Biochemist: A tryptophan on a strand, beside a proline-bearing loop, marks our site on a cyclophilin TM1367-like domain-containing protein from unclassified Acidobacteriota.

The target is: MSGKDATVASERAIRIEADGTRVYAILAATPTADAVWDALPLHGAAQRWGEEVYFDVALKLPLEPEARAEVAVGDLGYWPQGPAIALFFGPTPASPGTTPVAASPVNVFGRITGDATRLARVRAGGKVRLTRLEG

The starting minibinder is: MREKRERVRRLLREIREAIEESGKSEEKVESQLEEIEKMLRENPNNPKLLDRMIMVLEKILRRLRQ

Structure prediction before any mutation:
Amino acid sequence: MSGKDATVASERAIRIEADGTRVYAILAATPTADAVWDALPLHGAAQRWGEEVYFDVALKLPLEPEARAEVAVGDLGYWPQGPAIALFFGPTPASPGTTPVAASPVNVFGRITGDATRLARVRAGGKVRLTRLEG
Amino acid sequence: MREKRERVRRLLREIREAIEESGKSEEKVESQLEEIEKMLRENPNNPKLLDRMIMVLEKILRRLRQ
């Protein structure tokens, strides 16, 4: 048996369905990502904050040491003050420029793998559902 | 709720006063304030949005007062 066959850490992929738009994401290796993964499926009603879609969740998690407000297009964040899961795809009312800025620090726990700007069509009140992409 | 709306309005006023007193052009801040004012008019009774507005406005005010 070869030591080179050590288990490659599996990527935890999820499907995000939001108001008729479907995108995919890979979860990071963080405590927040673990908790979100274990709680899937998650669903809620979309809320808009500029080019951020978020929805309430029942997860109560602490901020991580790496939590930050300045995030990237495609990031998935956990916002403790909701508590909520946020999907970032562009500037928000908190952004002084063109990059995403959360209202306050979030735990970034994943990343959309395709074109996150497709979420621009999601309206407040639309349904959001996160599920494991098994396989 | 009414307390949070009043706090948002107070912060908007204080930021505009700080900009005026500084004499500096703050176009990006003014655009952020206009967006927040619009959100406040459209969502006056949404406590989570009000909390987000307060957080952003407090950060702006702290930066302007440095």
């Amino acid at each position: 048996m070869s030591g080179k066959d050590a288990t490659v850490a599996s990527e935890r992929a999820i499907r995000i369905e939001a108001d008729g738009t479907r995108v995919y994401a890979i979860l990071a290796a963080t405590p927040t990502a673990d908790a979100v993964w274990d709680a899937l499926p998650l669903h809620g009603a979309a809320q808009r904050w500029g080019e951020e879609v978020y929805f309430d969740v029942a997860l109560k998690l602490p901020l991580e040491p790496e939590a930050r407000a300045e995030v990237a297009v495609g990031d998935l964040g956990y916002w403790p003050q909701g508590p909520a899961i946020a999907l970032f795809f562009g500037p928000t009312p908190a952004s002084p420029g063109t990059t995403p800025v959360a209202a306050s620090p979030v735990n970034v726990f994943g990343r959309i793998t395709g074109d996150a700007t497709r979420l621009a069509r999601v309206r407040a009140g639309g349904k959001v559902r996160l599920t494991r992409l098994e396989g | 709720m009414r307390e949070k709306r009043e706090r948002v309005r107070r912060l908007l006023r204080e930021i505009r006063e700080a900009i005026e007193e500084s004499g500096k052009s703050e176009e990006k801040v003014e655009s952020q304030l206009e967006e927040i004012e619009k959100m406040l008019r459209e969502n006056p009774n949404n406590p989570k949005l009000l909390d987000r507005m307060i957080m952003v406005l407090e950060k702006i005010l702290r930066r302007l007062r440095q």

Structural biologist: The binder's second and third helices face that site. All structures and binding effects here are computed, not measured.

Biochemist: What happens with p.Gln32Trp and p.Met55Ile in the binder?

Structural biologist: Gln32, in helix 2, hydrogen-bonds to target Pro93's backbone; Met55, in helix 3, rests against target Trp79 and Ala103. Computed binding goes up sharply, and both changes stay. Trp32 covers target Gly50 and Pro91 through Pro93, bonding to Thr92's backbone, while Ile55 grazes Ala103. The broad ring may help, but neither change is isolated.

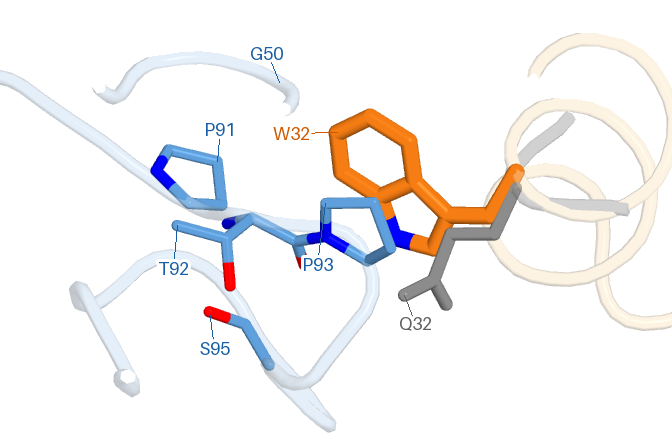
The p.Gln32Trp overlay near target Gly50, Thr92 and Pro93, with the old side chain gray, the new orange and target residues blue. Each close-up shows one of several predicted models, with close polar atoms joined by dashes; the discussion ignores those that don't recur across predictions.

Biochemist: And p.Lys28Glu with p.Trp32Gln?

Structural biologist: Lys28, in helix 2, brushes target Pro91 and Gly97; Trp32 covers the loop. The variant ranks far lower. Glu28 meets target Pro96, and Gln32 bonds to the Pro93 and Ala94 backbone, perhaps too little to replace the ring here.

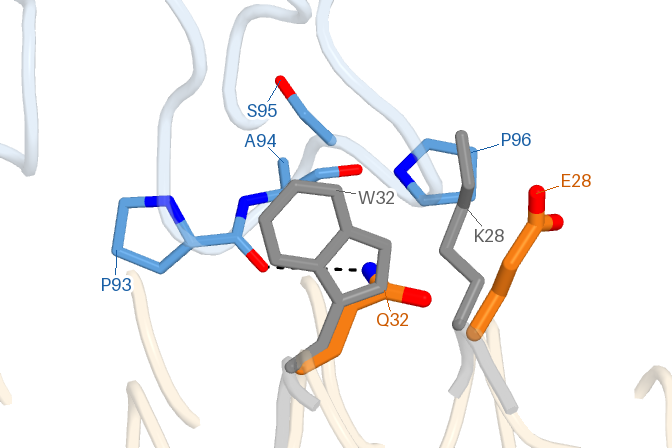
Overlay of p.Trp32Gln and p.Lys28Glu against target Pro93 through Pro96.

Biochemist: What about p.Lys28Glu with p.Lys48Ser?

Structural biologist: Lys28 skims the loop, and Lys48, in helix 3, bonds to target Gly82's backbone. This scores far below the best design so far. No reliable pose emerges to explain why.

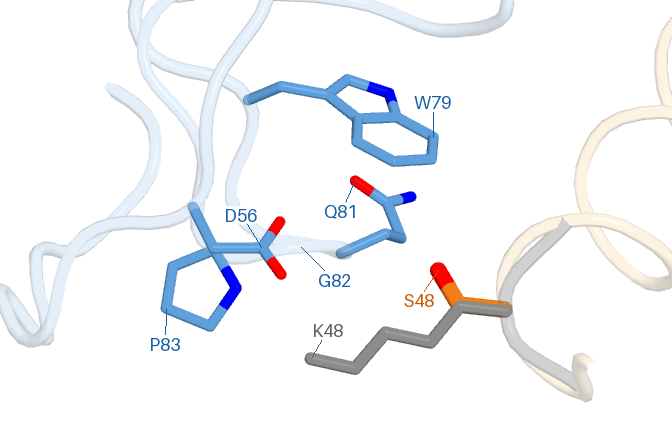
The change p.Lys48Ser on the earlier pose, near target Asp56 and Gly82.

Biochemist: And the charge reversals p.Glu20Arg and p.Arg63Glu?

Structural biologist: Glu20, in helix 1, has no stable contact; Arg63, in helix 3, bonds to target Ala94's backbone and touches Pro96. Computed binding drops steeply. The placement is uncertain, but position 63, being at the interface, is the likelier cause.

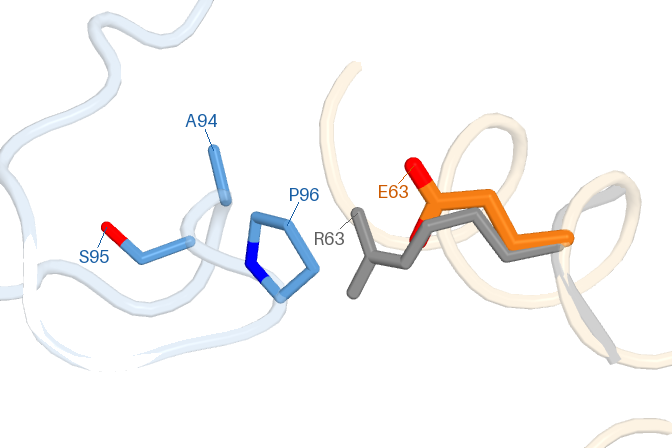
The change p.Arg63Glu on the earlier pose, beside target Ala94 through Pro96.

Biochemist: How do p.Lys24Arg and p.Lys48Ser fare?

Structural biologist: Lys24, in a binder loop, lacks a steady partner; Lys48 bonds to target Gly82. The variant ranks much lower. Ser48 hydrogen-bonds to target Gln47 and Tyr54, while binder Arg63 loses its backbone bond, apparently a poor trade in this setting.

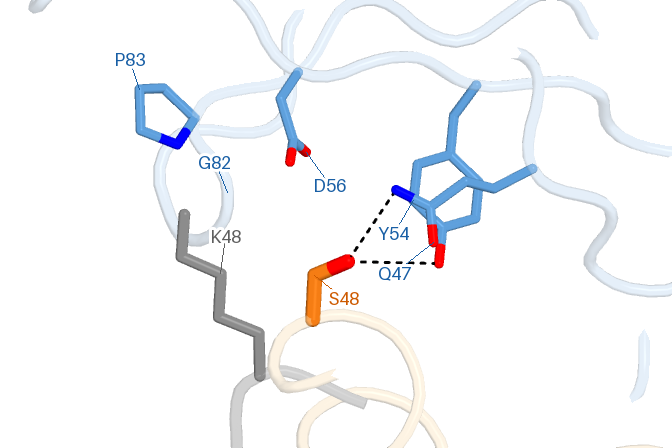
The change p.Lys48Ser among target Gln47, Tyr54 and Gly82.

Biochemist: What of p.Arg52Tyr with p.Val56Trp?

Structural biologist: In helix 3, Arg52 lies against target Trp49, Tyr54 and Trp79 and salt-bridges Glu52. Val56 touches target Trp49, Pro93, Ala94 and Ala103. This is predicted to bind far more weakly, with no dependable pose. Lost charge or crowding could be responsible.

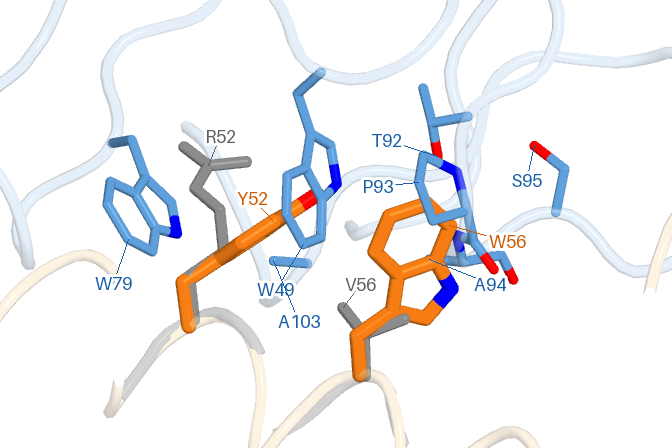
The changes p.Arg52Tyr and p.Val56Trp on the earlier pose, near target Trp49 and Trp79.

Biochemist: And p.Trp32Gln together with p.Lys48Ser?

Structural biologist: Trp32 covers the target's Pro93 loop, and Lys48 holds its Gly82 backbone. The pair ranks higher and becomes the best design so far. The binder shifts, with Gln32 bonding to the target's Pro93 and Ala94 backbone and Ser48 to its Gln47 and Tyr54. Each change lost in other company, so they probably suit this pose jointly.

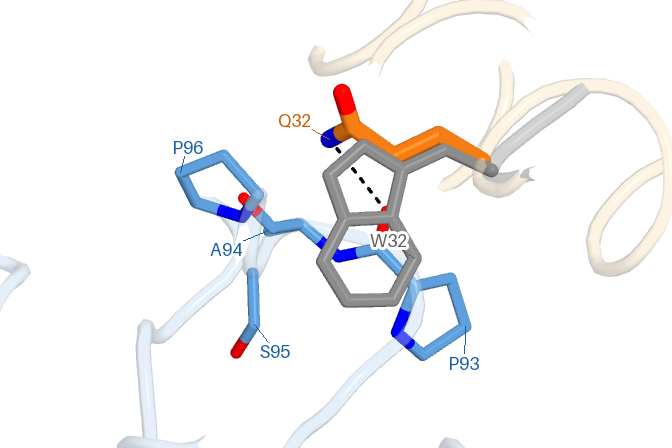
Overlay of p.Trp32Gln along target Pro93 through Pro96.

Biochemist: From there, what do p.Gln32Leu and p.Ile36Trp do?

Structural biologist: Gln32 makes those backbone bonds, and Ile36, a turn along, leans on target Pro93. Computed binding goes far down, and the pose is unresolved. Leucine's side chain cannot hydrogen-bond, and tryptophan may be too bulky at 36.

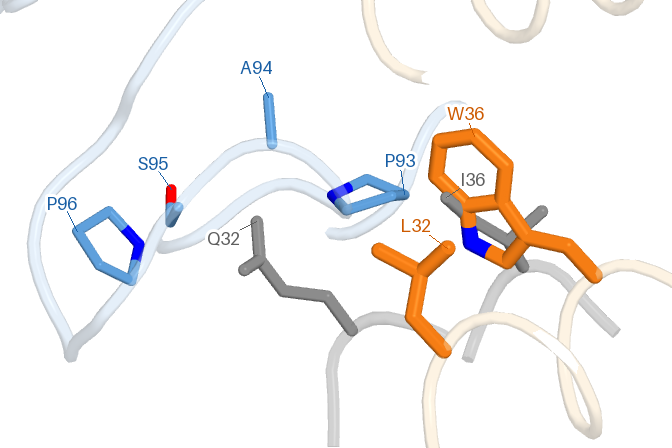
The changes p.Gln32Leu and p.Ile36Trp beside target Pro93 and Ala94.

Biochemist: What about p.Ser25Pro with p.Lys28Glu?

Structural biologist: Ser25, in a binder loop, makes no lasting contact; Lys28 now touches target Pro96. The variant ranks about level and is not kept. Glu28 also touches that proline, suggesting the contact is indifferent to charge.

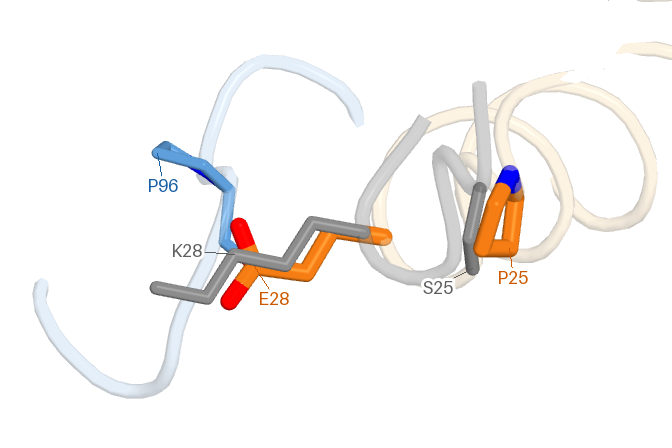
The changes p.Lys28Glu and p.Ser25Pro, with target Pro96.

Biochemist: And p.Glu35Ala with p.Met39Arg?

Structural biologist: Both helix 2 residues touch target Pro93, and Met39 also reaches target Trp49. This scores below the best design so far. Ala35 keeps its contact, but Arg39 only skims target Arg48, Gly50 and Pro93. A charged group probably suits this nonpolar patch poorly.

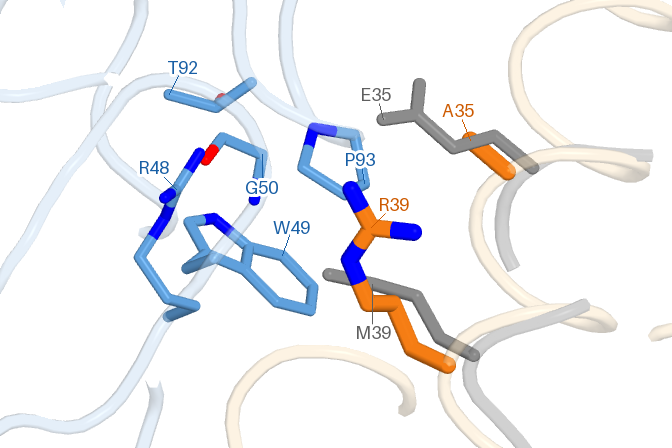
The changes p.Met39Arg and p.Glu35Ala near target Arg48, Trp49 and Pro93.

Biochemist: How about p.Arg52Leu and p.Met53Gly?

Structural biologist: Arg52 spans the target's aromatic cluster and Glu52; binder Met53 meets target Trp49. Predicted binding is much weaker, with no trustworthy placement. Leucine cannot form the salt bridge, while glycine removes packing and may loosen the helix.

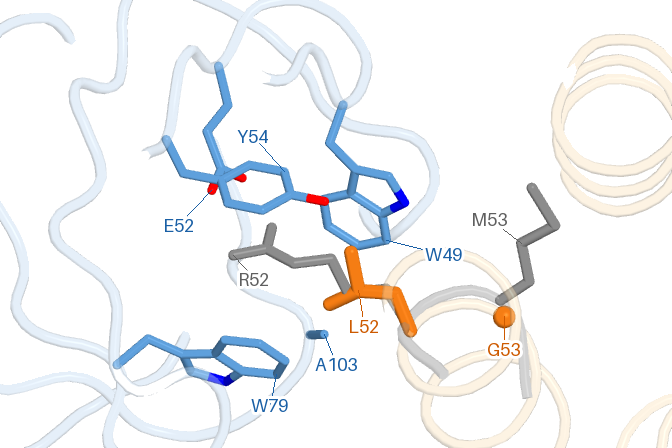
The changes p.Arg52Leu and p.Met53Gly by target Trp49, Glu52 and Tyr54.

Biochemist: And p.Ser48Leu with p.Ile55Thr?

Structural biologist: Ser48 bonds to target Gln47 and Tyr54; Ile55 lightly contacts target Trp79, Ala103 and Ser104. The variant ranks far lower and finds no convincing pose. Losing serine's hydroxyl may matter, as may threonine's weaker helix preference.

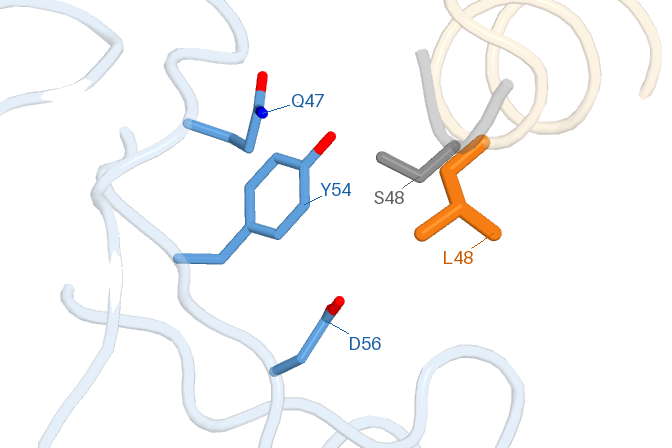
The change p.Ser48Leu beside target Gln47, Tyr54 and Asp56.

Biochemist: What comes of p.Glu20Arg with p.Lys59Glu?

Structural biologist: Glu20 has no regular partner; Lys59, in helix 3, bonds to target Ala103's backbone. Computed binding is essentially unchanged, and neither change is kept. Neither new residue engages the target steadily, so that bond looks dispensable.

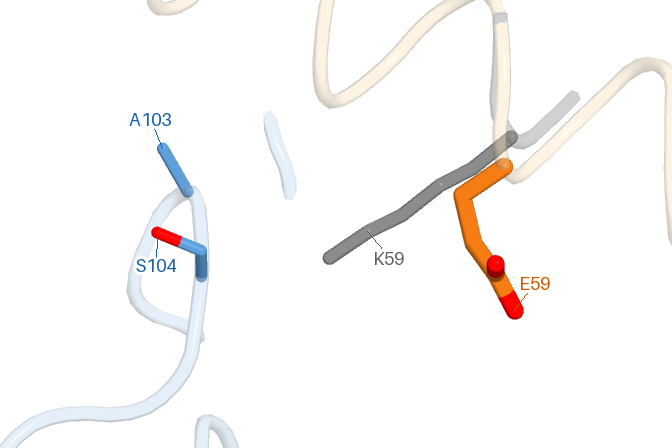
The change p.Lys59Glu near target Ala103 and Ser104.

Biochemist: And p.Glu35Ser with p.Met39Ile?

Structural biologist: Glu35 rests on target Pro93, and Met39 on target Trp49 and Pro93. This is predicted to bind more tightly, and both changes carry forward. Ser35 and Ile39 keep the same partners, so the contacts leave the gain unexplained.

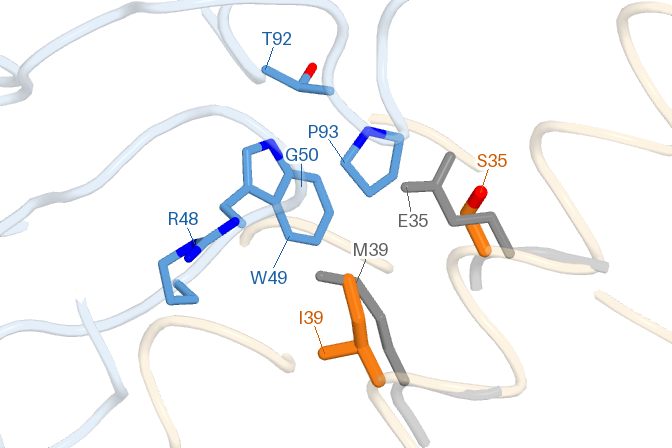
The changes p.Met39Ile and p.Glu35Ser against target Trp49 and Pro93.

Biochemist: What about p.Lys28Glu with p.Ser48Lys?

Structural biologist: Lys28 touches target Pro96; Ser48 bonds to target Gln47 and Tyr54. The variant scores far below the best design so far. Glu28 keeps its contact, while Lys48 swaps those bonds for a salt bridge to target Asp56. Since Glu28 was tolerated alongside Pro25, position 48 is the likelier cause.

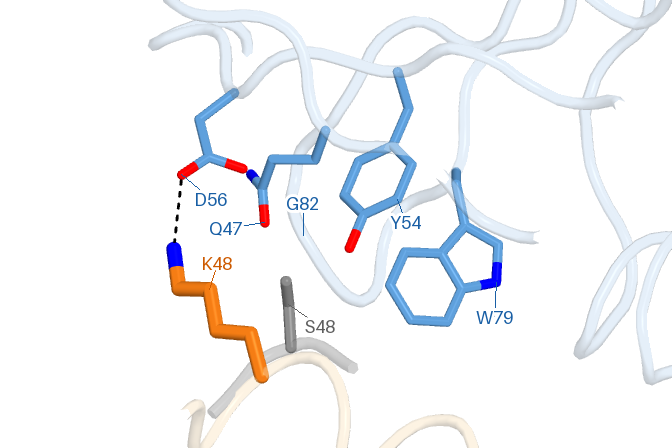
The change p.Ser48Lys among target Gln47, Tyr54 and Asp56.

Biochemist: And p.Lys28Arg with p.Arg52Leu?

Structural biologist: Lys28 sits on target Pro96; Arg52 pairs with target Glu52 amid the aromatic rings. Computed binding falls sharply. In a different pose, Arg28 meets target Lys60, and Leu52 touches the rings without a salt bridge, suggesting that packing alone is insufficient.

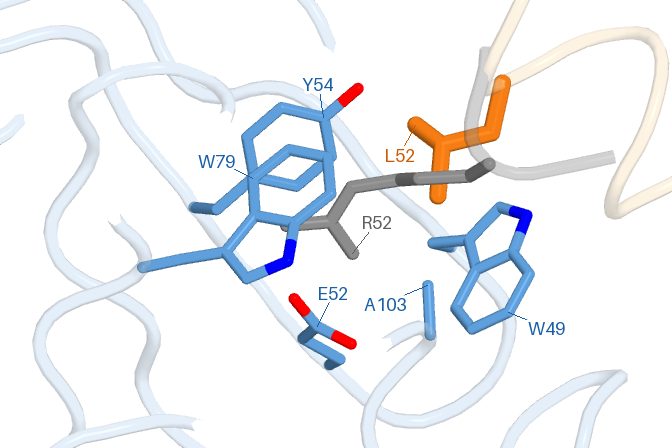
The change p.Arg52Leu amid target Trp49, Glu52, Tyr54 and Trp79.

Biochemist: Which design ranks highest overall?

Structural biologist: The one carrying p.Glu35Ser, p.Met39Ile, p.Lys48Ser and p.Met55Ile, which scores far above the start and has a confidently predicted interface.

Its sequence is: MREKRERVRRLLREIREAIEESGKSEEKVESQLESIEKILRENPNNPSLLDRMIIVLEKILRRLRQ

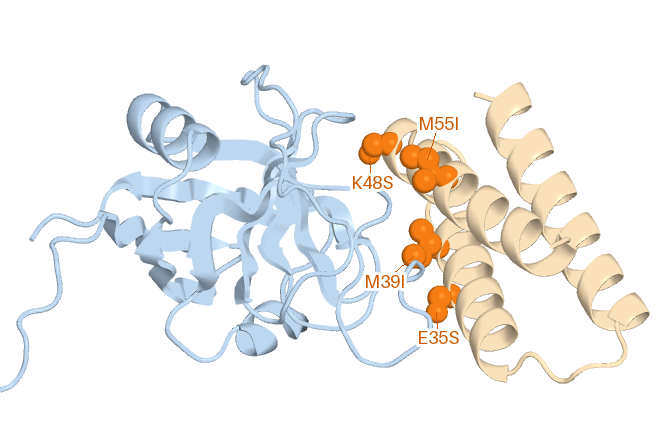
The final complex, with the target pale blue, the binder pale orange and side chains differing from the start as orange spheres.

Biochemist: So what does this target want?

Structural biologist: The predictions favor arginine at binder position 52, lying across the target's aromatic rings and pairing with its Glu52. They favor nonpolar side chains at binder positions 39, 49, 53 and 56 around target Trp49, with binder Ser35 and Ile36 against target Pro93.

Binder positions 32 and 48 seem best chosen together. Glutamine bonding to the loop backbone, with serine bonding to target Gln47 and Tyr54, ranks highest; tryptophan with lysine comes next, and mixed pairs fare poorly. Binder positions 28 and 59 appear tolerant of charge reversal.

Although the changes come in pairs, which blurs blame, the predictions argue against replacing binder Arg52, and against leucine at 32 or 48, tryptophan at 36 or 56, arginine at 39, glycine at 53 and glutamate at 63.